# Antibody Fv variants against an SSI family serine proteinase inhibitor from Actinomycetes

Target sequence: MRLSCPDIHRRHPHAGAACDALTWARGDLDALPGEPHTCTREYDPVTATATGTWRGVPINWRKEFPNACTMDSATGPVFRF

Starting Fv, numbered sequentially along each chain: VH: QVHLQQSGAELMKPGASVKISCKATGYTFTSKIMEWVKQRPGHGLEWLGEINISKGYAHYNEKFKGKATFTTDTSSNTAYMQLSSLTSEDSAVYYCSRLDAKQYMIYWGQGTSVTVSS VL: DIVMTQATPSIPVTPGESVSISCRSNKSLLQVDGIDLLYWFLQRPGQSPRLLIFRASNRVSGVPDRFSGSGSGTAFTLRISRVEAADVGIYFCLQLSNPLNTFGAGTKLELK

The predicted pose of the binder on its target:
Amino acid sequence: MRLSCPDIHRRHPHAGAACDALTWARGDLDALPGEPHTCTREYDPVTATATGTWRGVPINWRKEFPNACTMDSATGPVFRF
Amino acid sequence: QVHLQQSGAELMKPGASVKISCKATGYTFTSKIMEWVKQRPGHGLEWLGEINISKGYAHYNEKFKGKATFTTDTSSNTAYMQLSSLTSEDSAVYYCSRLDAKQYMIYWGQGTSVTVSS
Amino acid sequence: DIVMTQATPSIPVTPGESVSISCRSNKSLLQVDGIDLLYWFLQRPGQSPRLLIFRASNRVSGVPDRFSGSGSGTAFTLRISRVEAADVGIYFCLQLSNPLNTFGAGTKLELK
């Protein structure tokens, strides 16, 4: 999935909300506010990856989550695609 | 509570250099980024750039490359901005600032006035 | 580059009046999900800027409901109903982009 802020690729369905979250987190995906919600303890792991640049600084980020719900809770709109 | 404390006002002569500090205290930042903003009457706010306090990476507005230099002291959670080759155009109030994504807050320092006399 | 324009540099007001402050961008700030990446700040005399409105129309916690943001795309308005003396200061619009944030020049709200 490609995203710019503001988004010119028009492929990310939640580009506005994702860009707002990334801006407030200063491009640090570990600092995303997320959208906290309750998840089951089901173990069905997913891995999120992000590469690119934010304000000229390279991003090379990878994180495994126990399931898709925990990923969504932690990352909010950024990985909703 | 996050607090940003800037160094005091500076009265400078043309051609000199000045270094402004911005110390963050209180709550641990969710981001290690410190931003710098210039304000002159009639010119609004101008974003100068930002620095990652922990890594020392800086990104500058192209307009201010060569004028402003950002540095940091990670042990004291302090960011610095140096302005070189001062002219009257550099007379302004300079702010450091930081965003808090959880609360949709922007924390600003109190501002540092730099006056360049001719 | 995205250029933010506040065409009116100053608006004189009397307490109790309503006022509108305009901001335009040369490029649309509207995203595919209906979010506009436009923000409003107030700088009161002698104070640092404070965020009032995020994503064009959302009030920051603690901002009175007499402040409202509207508009979309390239044209945005901050409306202040029942202006109080404490509302004087300079109002800035801001767009956030990678790599460069840009601000409007500001609109000063001052007592008549």

All structures and outcomes here are computational predictions about the binding interface, not measurements.

## 1. VH position 99

Say we put arginine in place of VH Leu99. Gain, loss, or no real change in binding?

Result: A predicted loss. Leucine packs against target Trp24 and Arg26, while the variant cannot be placed with confidence. A long, positive side chain beside the target's own arginine probably meets repulsion. The starting design remains the incumbent, the best so far.

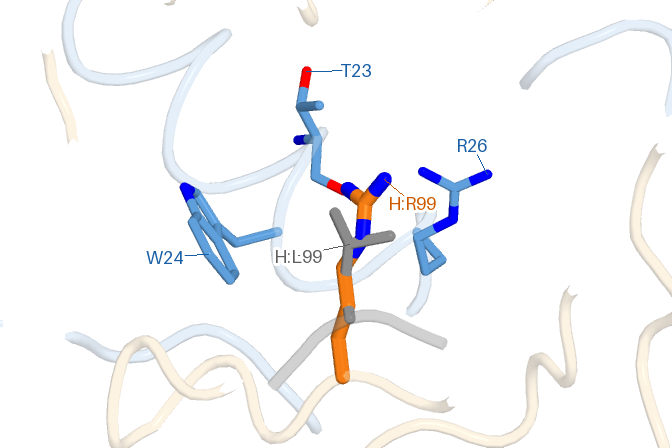
Arginine (orange) in place of VH Leu99 (gray), with target Thr23, Trp24 and Arg26 (blue). Only one of the repeated predictions is pictured each time, with dashes for its possible hydrogen bonds; the discussion ignores those that don't recur across predictions.

## 2. VL position 39

Is binding preserved, improved, or reduced with arginine in place of VL Tyr39?

Result: Improved, in the prediction. Tyrosine's hydrogen bond to target Asp20 gives way to arginine packing on target Trp24, plausibly because a flat, positive group suits an aromatic ring. VL Phe54 also reaches that ring. Meanwhile VH Tyr104 trades its own bond to Asp20 for contact with target Pro33, which VH Ala101 and Lys102 leave. This variant becomes the incumbent.

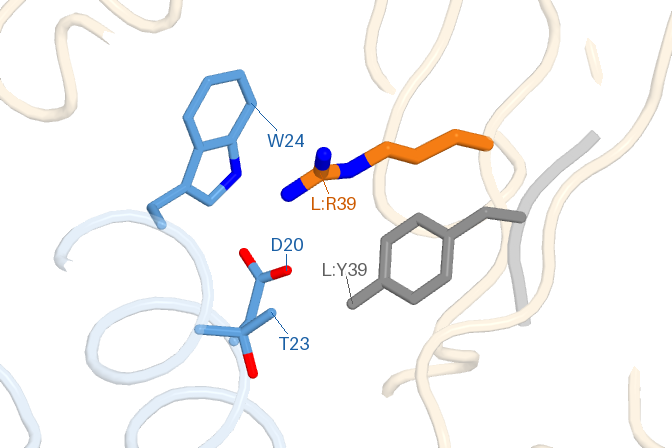
Arginine in place of VL Tyr39, with target Asp20, Thr23 and Trp24.

## 3. VL position 96

How would binding shift with lysine in place of VL Leu96?

Result: It would likely weaken sharply. Leucine rests against target Thr23, and with lysine no reliable pose emerges. Target Arg26 and Arg55 lie nearby, so a positive charge is probably a poor substitute for nonpolar packing. Leucine stays.

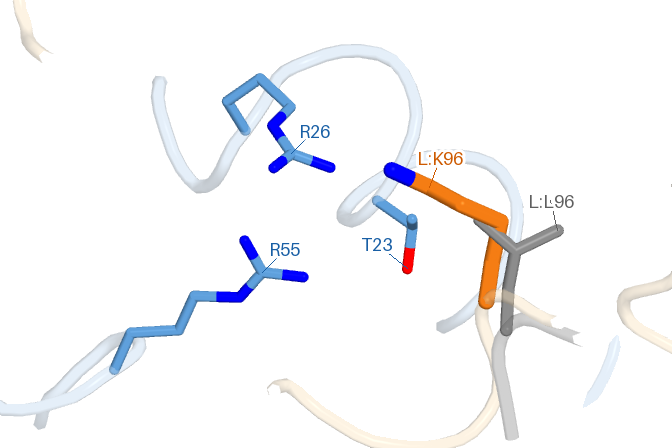
Lysine in place of VL Leu96, overlaid on the earlier pose, with target Thr23, Arg26 and Arg55.

## 4. VH position 35

Suppose we engineer tyrosine in place of VH Glu35. Gain, loss, or no real change?

Result: A large predicted loss. Glutamate forms a salt bridge with target Arg26. Tyrosine removes the complementary charge and adds bulk, either of which could explain why the variant's pose is uncertain. The incumbent stands.

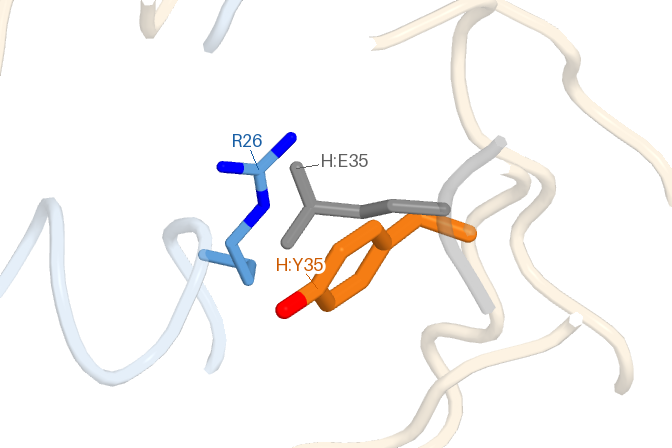
Tyrosine in place of VH Glu35, with target Arg26.

## 5. VL position 33

Is binding preserved, improved, or reduced following leucine in place of VL Asp33?

Result: Greatly reduced, as modelled. Aspartate touches target His14 and Gly16 and hydrogen-bonds to the backbone of Gly16 and Ala17. It appears to cap the start of a helix, where exposed amide groups welcome a negative charge. Leucine's side chain cannot do this, and the variant, lacking a trustworthy pose, is dropped.

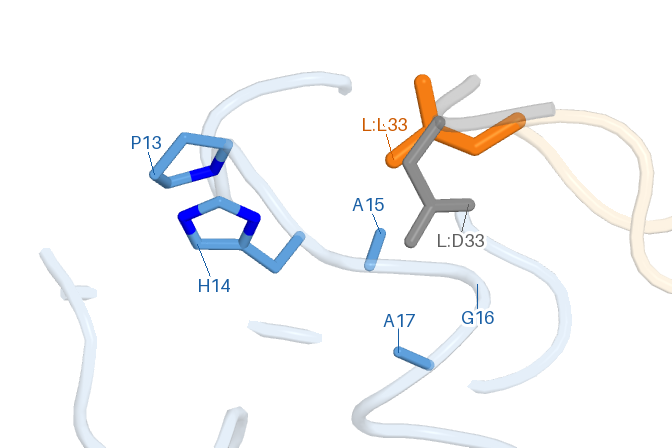
Leucine in place of VL Asp33, with target Pro13 through Ala17.

## 6. VH position 104

How would binding shift if the Fv took on valine in place of VH Tyr104?

Result: It would probably weaken a great deal. The tyrosine ring lies against both target Trp24 and Pro33. Valine is likely too short to span them, and the modelled complex becomes unreliable. Tyrosine is retained.

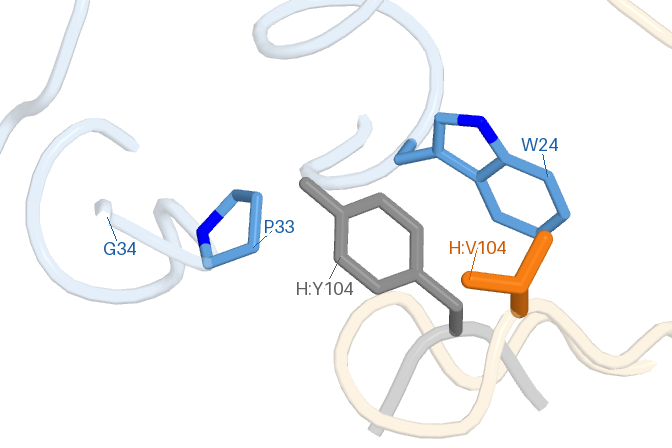
Valine in place of VH Tyr104, with target Trp24, Pro33 and Gly34.

## 7. VL position 96

Say we introduce phenylalanine in place of VL Leu96. Gain, loss, or no real change?

Result: A computed loss. Both side chains pack on target Thr23, but in the variant VL Arg39 comes close to target Arg26, pairing like charges. The larger ring may nudge its neighbors into this arrangement. Together with the lysine mutation, this suggests that both size and nonpolar character matter. Leucine stays.

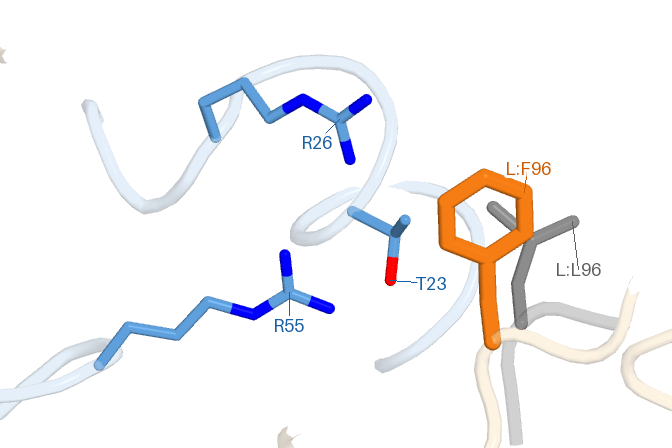
Phenylalanine in place of VL Leu96, with target Thr23, Arg26 and Arg55.

## 8. VL position 37

Is binding preserved, improved, or reduced with tyrosine in place of VL Leu37?

Result: Predicted to be much reduced. Leucine sits against the target helix at Asp20, where there may be too little room for a long, rigid ring. The variant finds no dependable placement, and the incumbent holds.

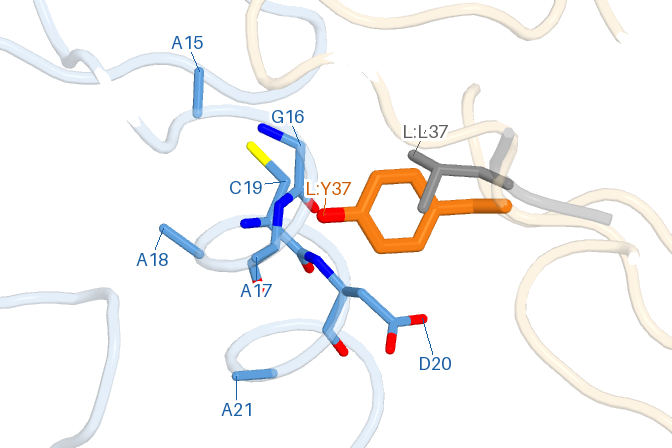
Tyrosine in place of VL Leu37, overlaid on the earlier pose, with target Ala15 through Ala21.

## 9. VH position 99

How would binding shift with lysine in place of VH Leu99?

Result: It would likely weaken severely. Leucine's packing on target Trp24 and Arg26 is exchanged for an uncertain pose, as with arginine. The two mutations together suggest that a long, positively charged side chain is unwelcome beside Arg26. The incumbent is unchanged.

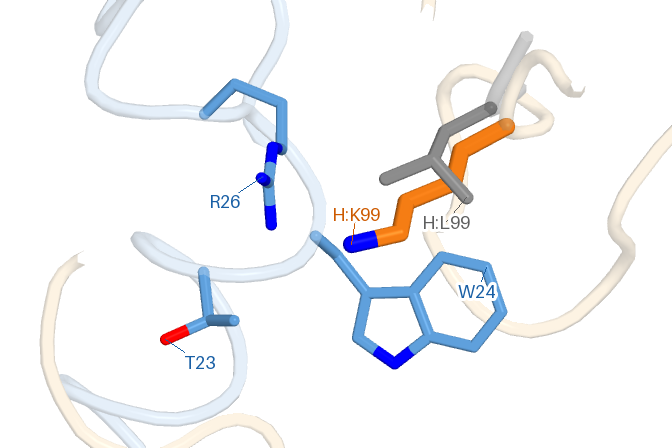
Lysine in place of VH Leu99, overlaid on the earlier pose, with target Thr23, Trp24 and Arg26.

## 10. VL position 97

Say we engineer phenylalanine in place of VL Ser97. Gain, loss, or no real change?

Result: A predicted gain. Serine only grazes target Pro6, whereas phenylalanine packs against it. Aromatic faces pair well with proline rings, and the added nonpolar contact is the likely benefit. This variant is the new incumbent.

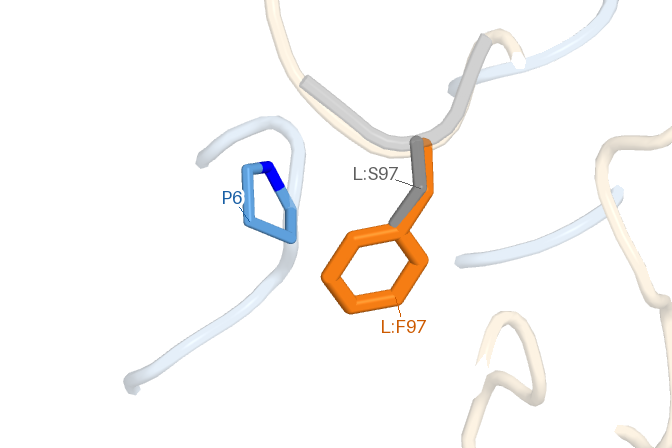
Phenylalanine in place of VL Ser97, with target Pro6.

## 11. VL position 97

Is binding preserved, improved, or reduced following arginine in place of VL Phe97?

Result: Strongly reduced, by prediction. Arginine still packs on target Pro6, so the contacts alone do not explain the drop. Presumably the site favors an uncharged aromatic surface, and reaching the proline is not enough. Phenylalanine stays.

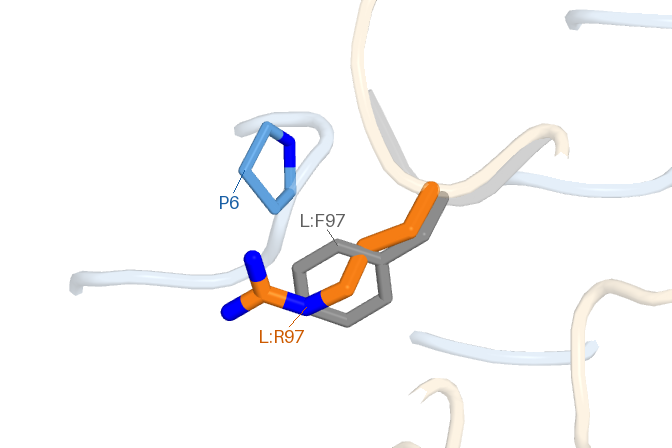
Arginine in place of VL Phe97, with target Pro6.

## 12. VL position 39

How would binding shift with the original tyrosine in place of VL Arg39?

Result: It would probably weaken. Tyrosine regains its hydrogen bond to target Asp20 and also touches Trp24, while VL Gln31 and Leu96 pick up contacts. However, VL Phe54 leaves target Trp24 and VH Tyr104 leaves target Pro33. That aromatic packing seems to be worth more than the added bonds. Arginine is kept.

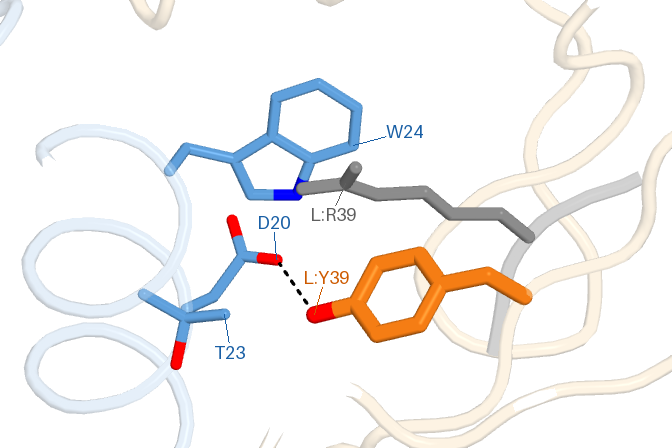
Tyrosine in place of VL Arg39, with target Asp20, Thr23 and Trp24.

## 13. VH position 102

Suppose we put asparagine in place of VH Lys102. Gain, loss, or no real change?

Result: A large modelled loss. Lysine packs on target Ala31 and hydrogen-bonds to the Leu32 backbone. Asparagine merely brushes Leu32 and Pro33, probably lacking the reach. New packing by VH Glu35 and Ala101 does not compensate, and the incumbent stands.

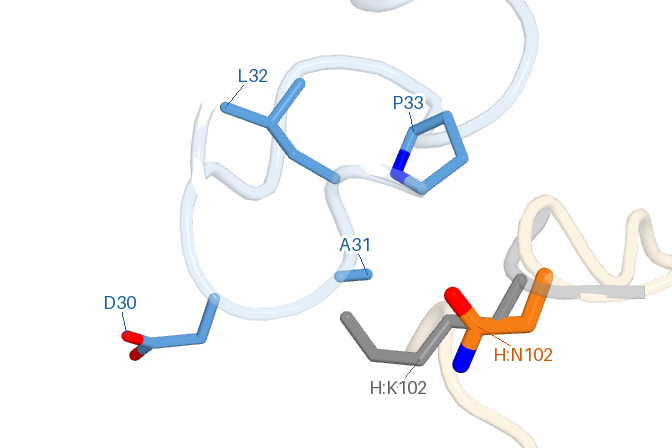
Asparagine in place of VH Lys102, with target Asp30 through Pro33.

## 14. VL position 101

Is binding preserved, improved, or reduced with aspartate in place of VL Asn101?

Result: Improved, as computed. Asparagine makes only marginal contact with target Arg26 and Arg55. Aspartate, nearly the same shape but negative, forms salt bridges with both, which probably drives the improvement. VH Glu35, VH Ala101 and VL Gln31 also gain packing. The variant takes over as incumbent.

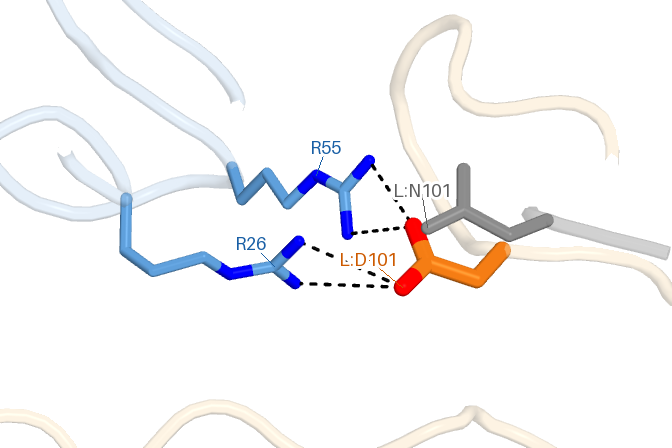
Aspartate in place of VL Asn101, with target Arg26 and Arg55.

## 15. VH position 99

How would binding shift if the Fv took on histidine in place of VH Leu99?

Result: It would probably strengthen. Both residues pack on target Trp24 and Arg26, so the contacts give no clear reason. Histidine's compact, flat ring may fit better against these flat groups, and unlike arginine or lysine it is usually neutral. The mutation joins the incumbent.

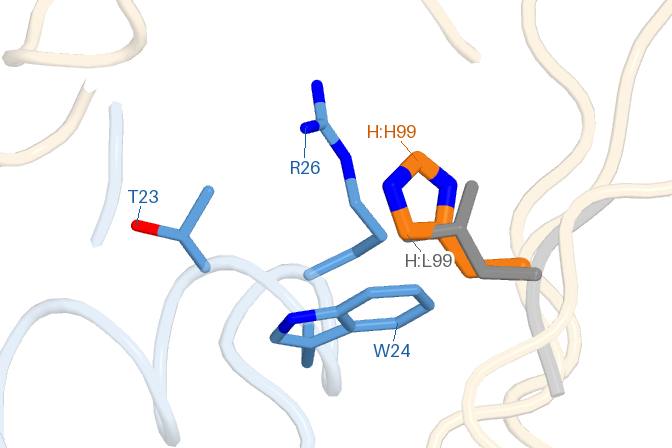
Histidine in place of VH Leu99, with target Thr23, Trp24 and Arg26.

## 16. VL position 98

Say we engineer aspartate in place of VL Asn98. Gain, loss, or no real change?

Result: A predicted loss. Asparagine packs on target Trp54 and Arg55, hydrogen-bonds to Arg55, and pairs backbone to backbone with Cys5. Aspartate gives all this up and just skims target Pro6. VH Glu50 and VL Pro99 gain bonds to target Arg55, but VL Gln31, Leu37 and Leu96 lose contacts. The neutral amide seems to hold this loop in position, and asparagine stays.

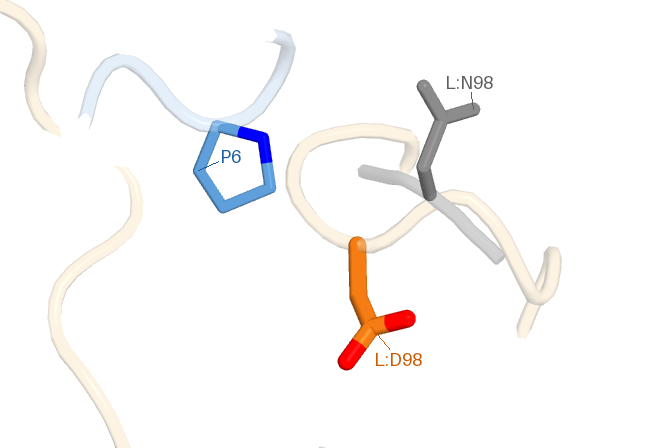
Aspartate in place of VL Asn98, with the previous binder overlaid on the new pose and target Pro6 shown.

## What this target wants from a binder

The best design carries VH His99 with VL Arg39, Phe97 and Asp101. It has a confidently modelled interface and is predicted to bind far better than the starting Fv.

Final sequence: VH: QVHLQQSGAELMKPGASVKISCKATGYTFTSKIMEWVKQRPGHGLEWLGEINISKGYAHYNEKFKGKATFTTDTSSNTAYMQLSSLTSEDSAVYYCSRHDAKQYMIYWGQGTSVTVSS VL: DIVMTQATPSIPVTPGESVSISCRSNKSLLQVDGIDLLRWFLQRPGQSPRLLIFRASNRVSGVPDRFSGSGSGTAFTLRISRVEAADVGIYFCLQLFNPLDTFGAGTKLELK

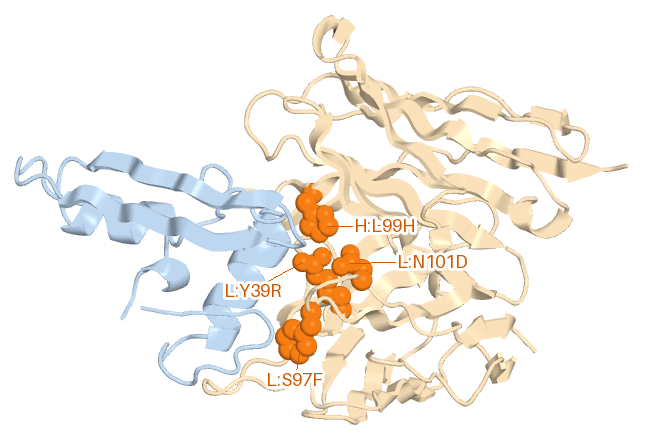
The final complex, with the target pale blue, the binder pale orange and the mutated side chains as orange spheres.

The predictions favor well-placed acids around the target's arginines. VH Glu35 and Glu50 pair with Arg26, and VL Asp101 bridges Arg26 and Arg55. Elsewhere, VL Asp33 meets the target backbone at Gly16 and Ala17, and VL Arg55 pairs with target Asp20.

They also favor flat side chains against the target's rings: VH His99, VH Tyr104, VL Arg39 and VL Phe54 around Trp24, and VL Phe97 on Pro6. Leucine suits VL positions 37 and 96, lysine at VH 102 reaches the target's Leu32 backbone, and neutral asparagine suits VL 98.

The changes they disfavor are long positive side chains at VH 99, VL 96 or VL 97, bulky rings at VH 35, VL 37 or VL 96, and shorter residues at VH 102 or VH 104. A nonpolar residue at VL 33 is also best avoided, as is an acid at VL 98, despite the nearby target Arg55.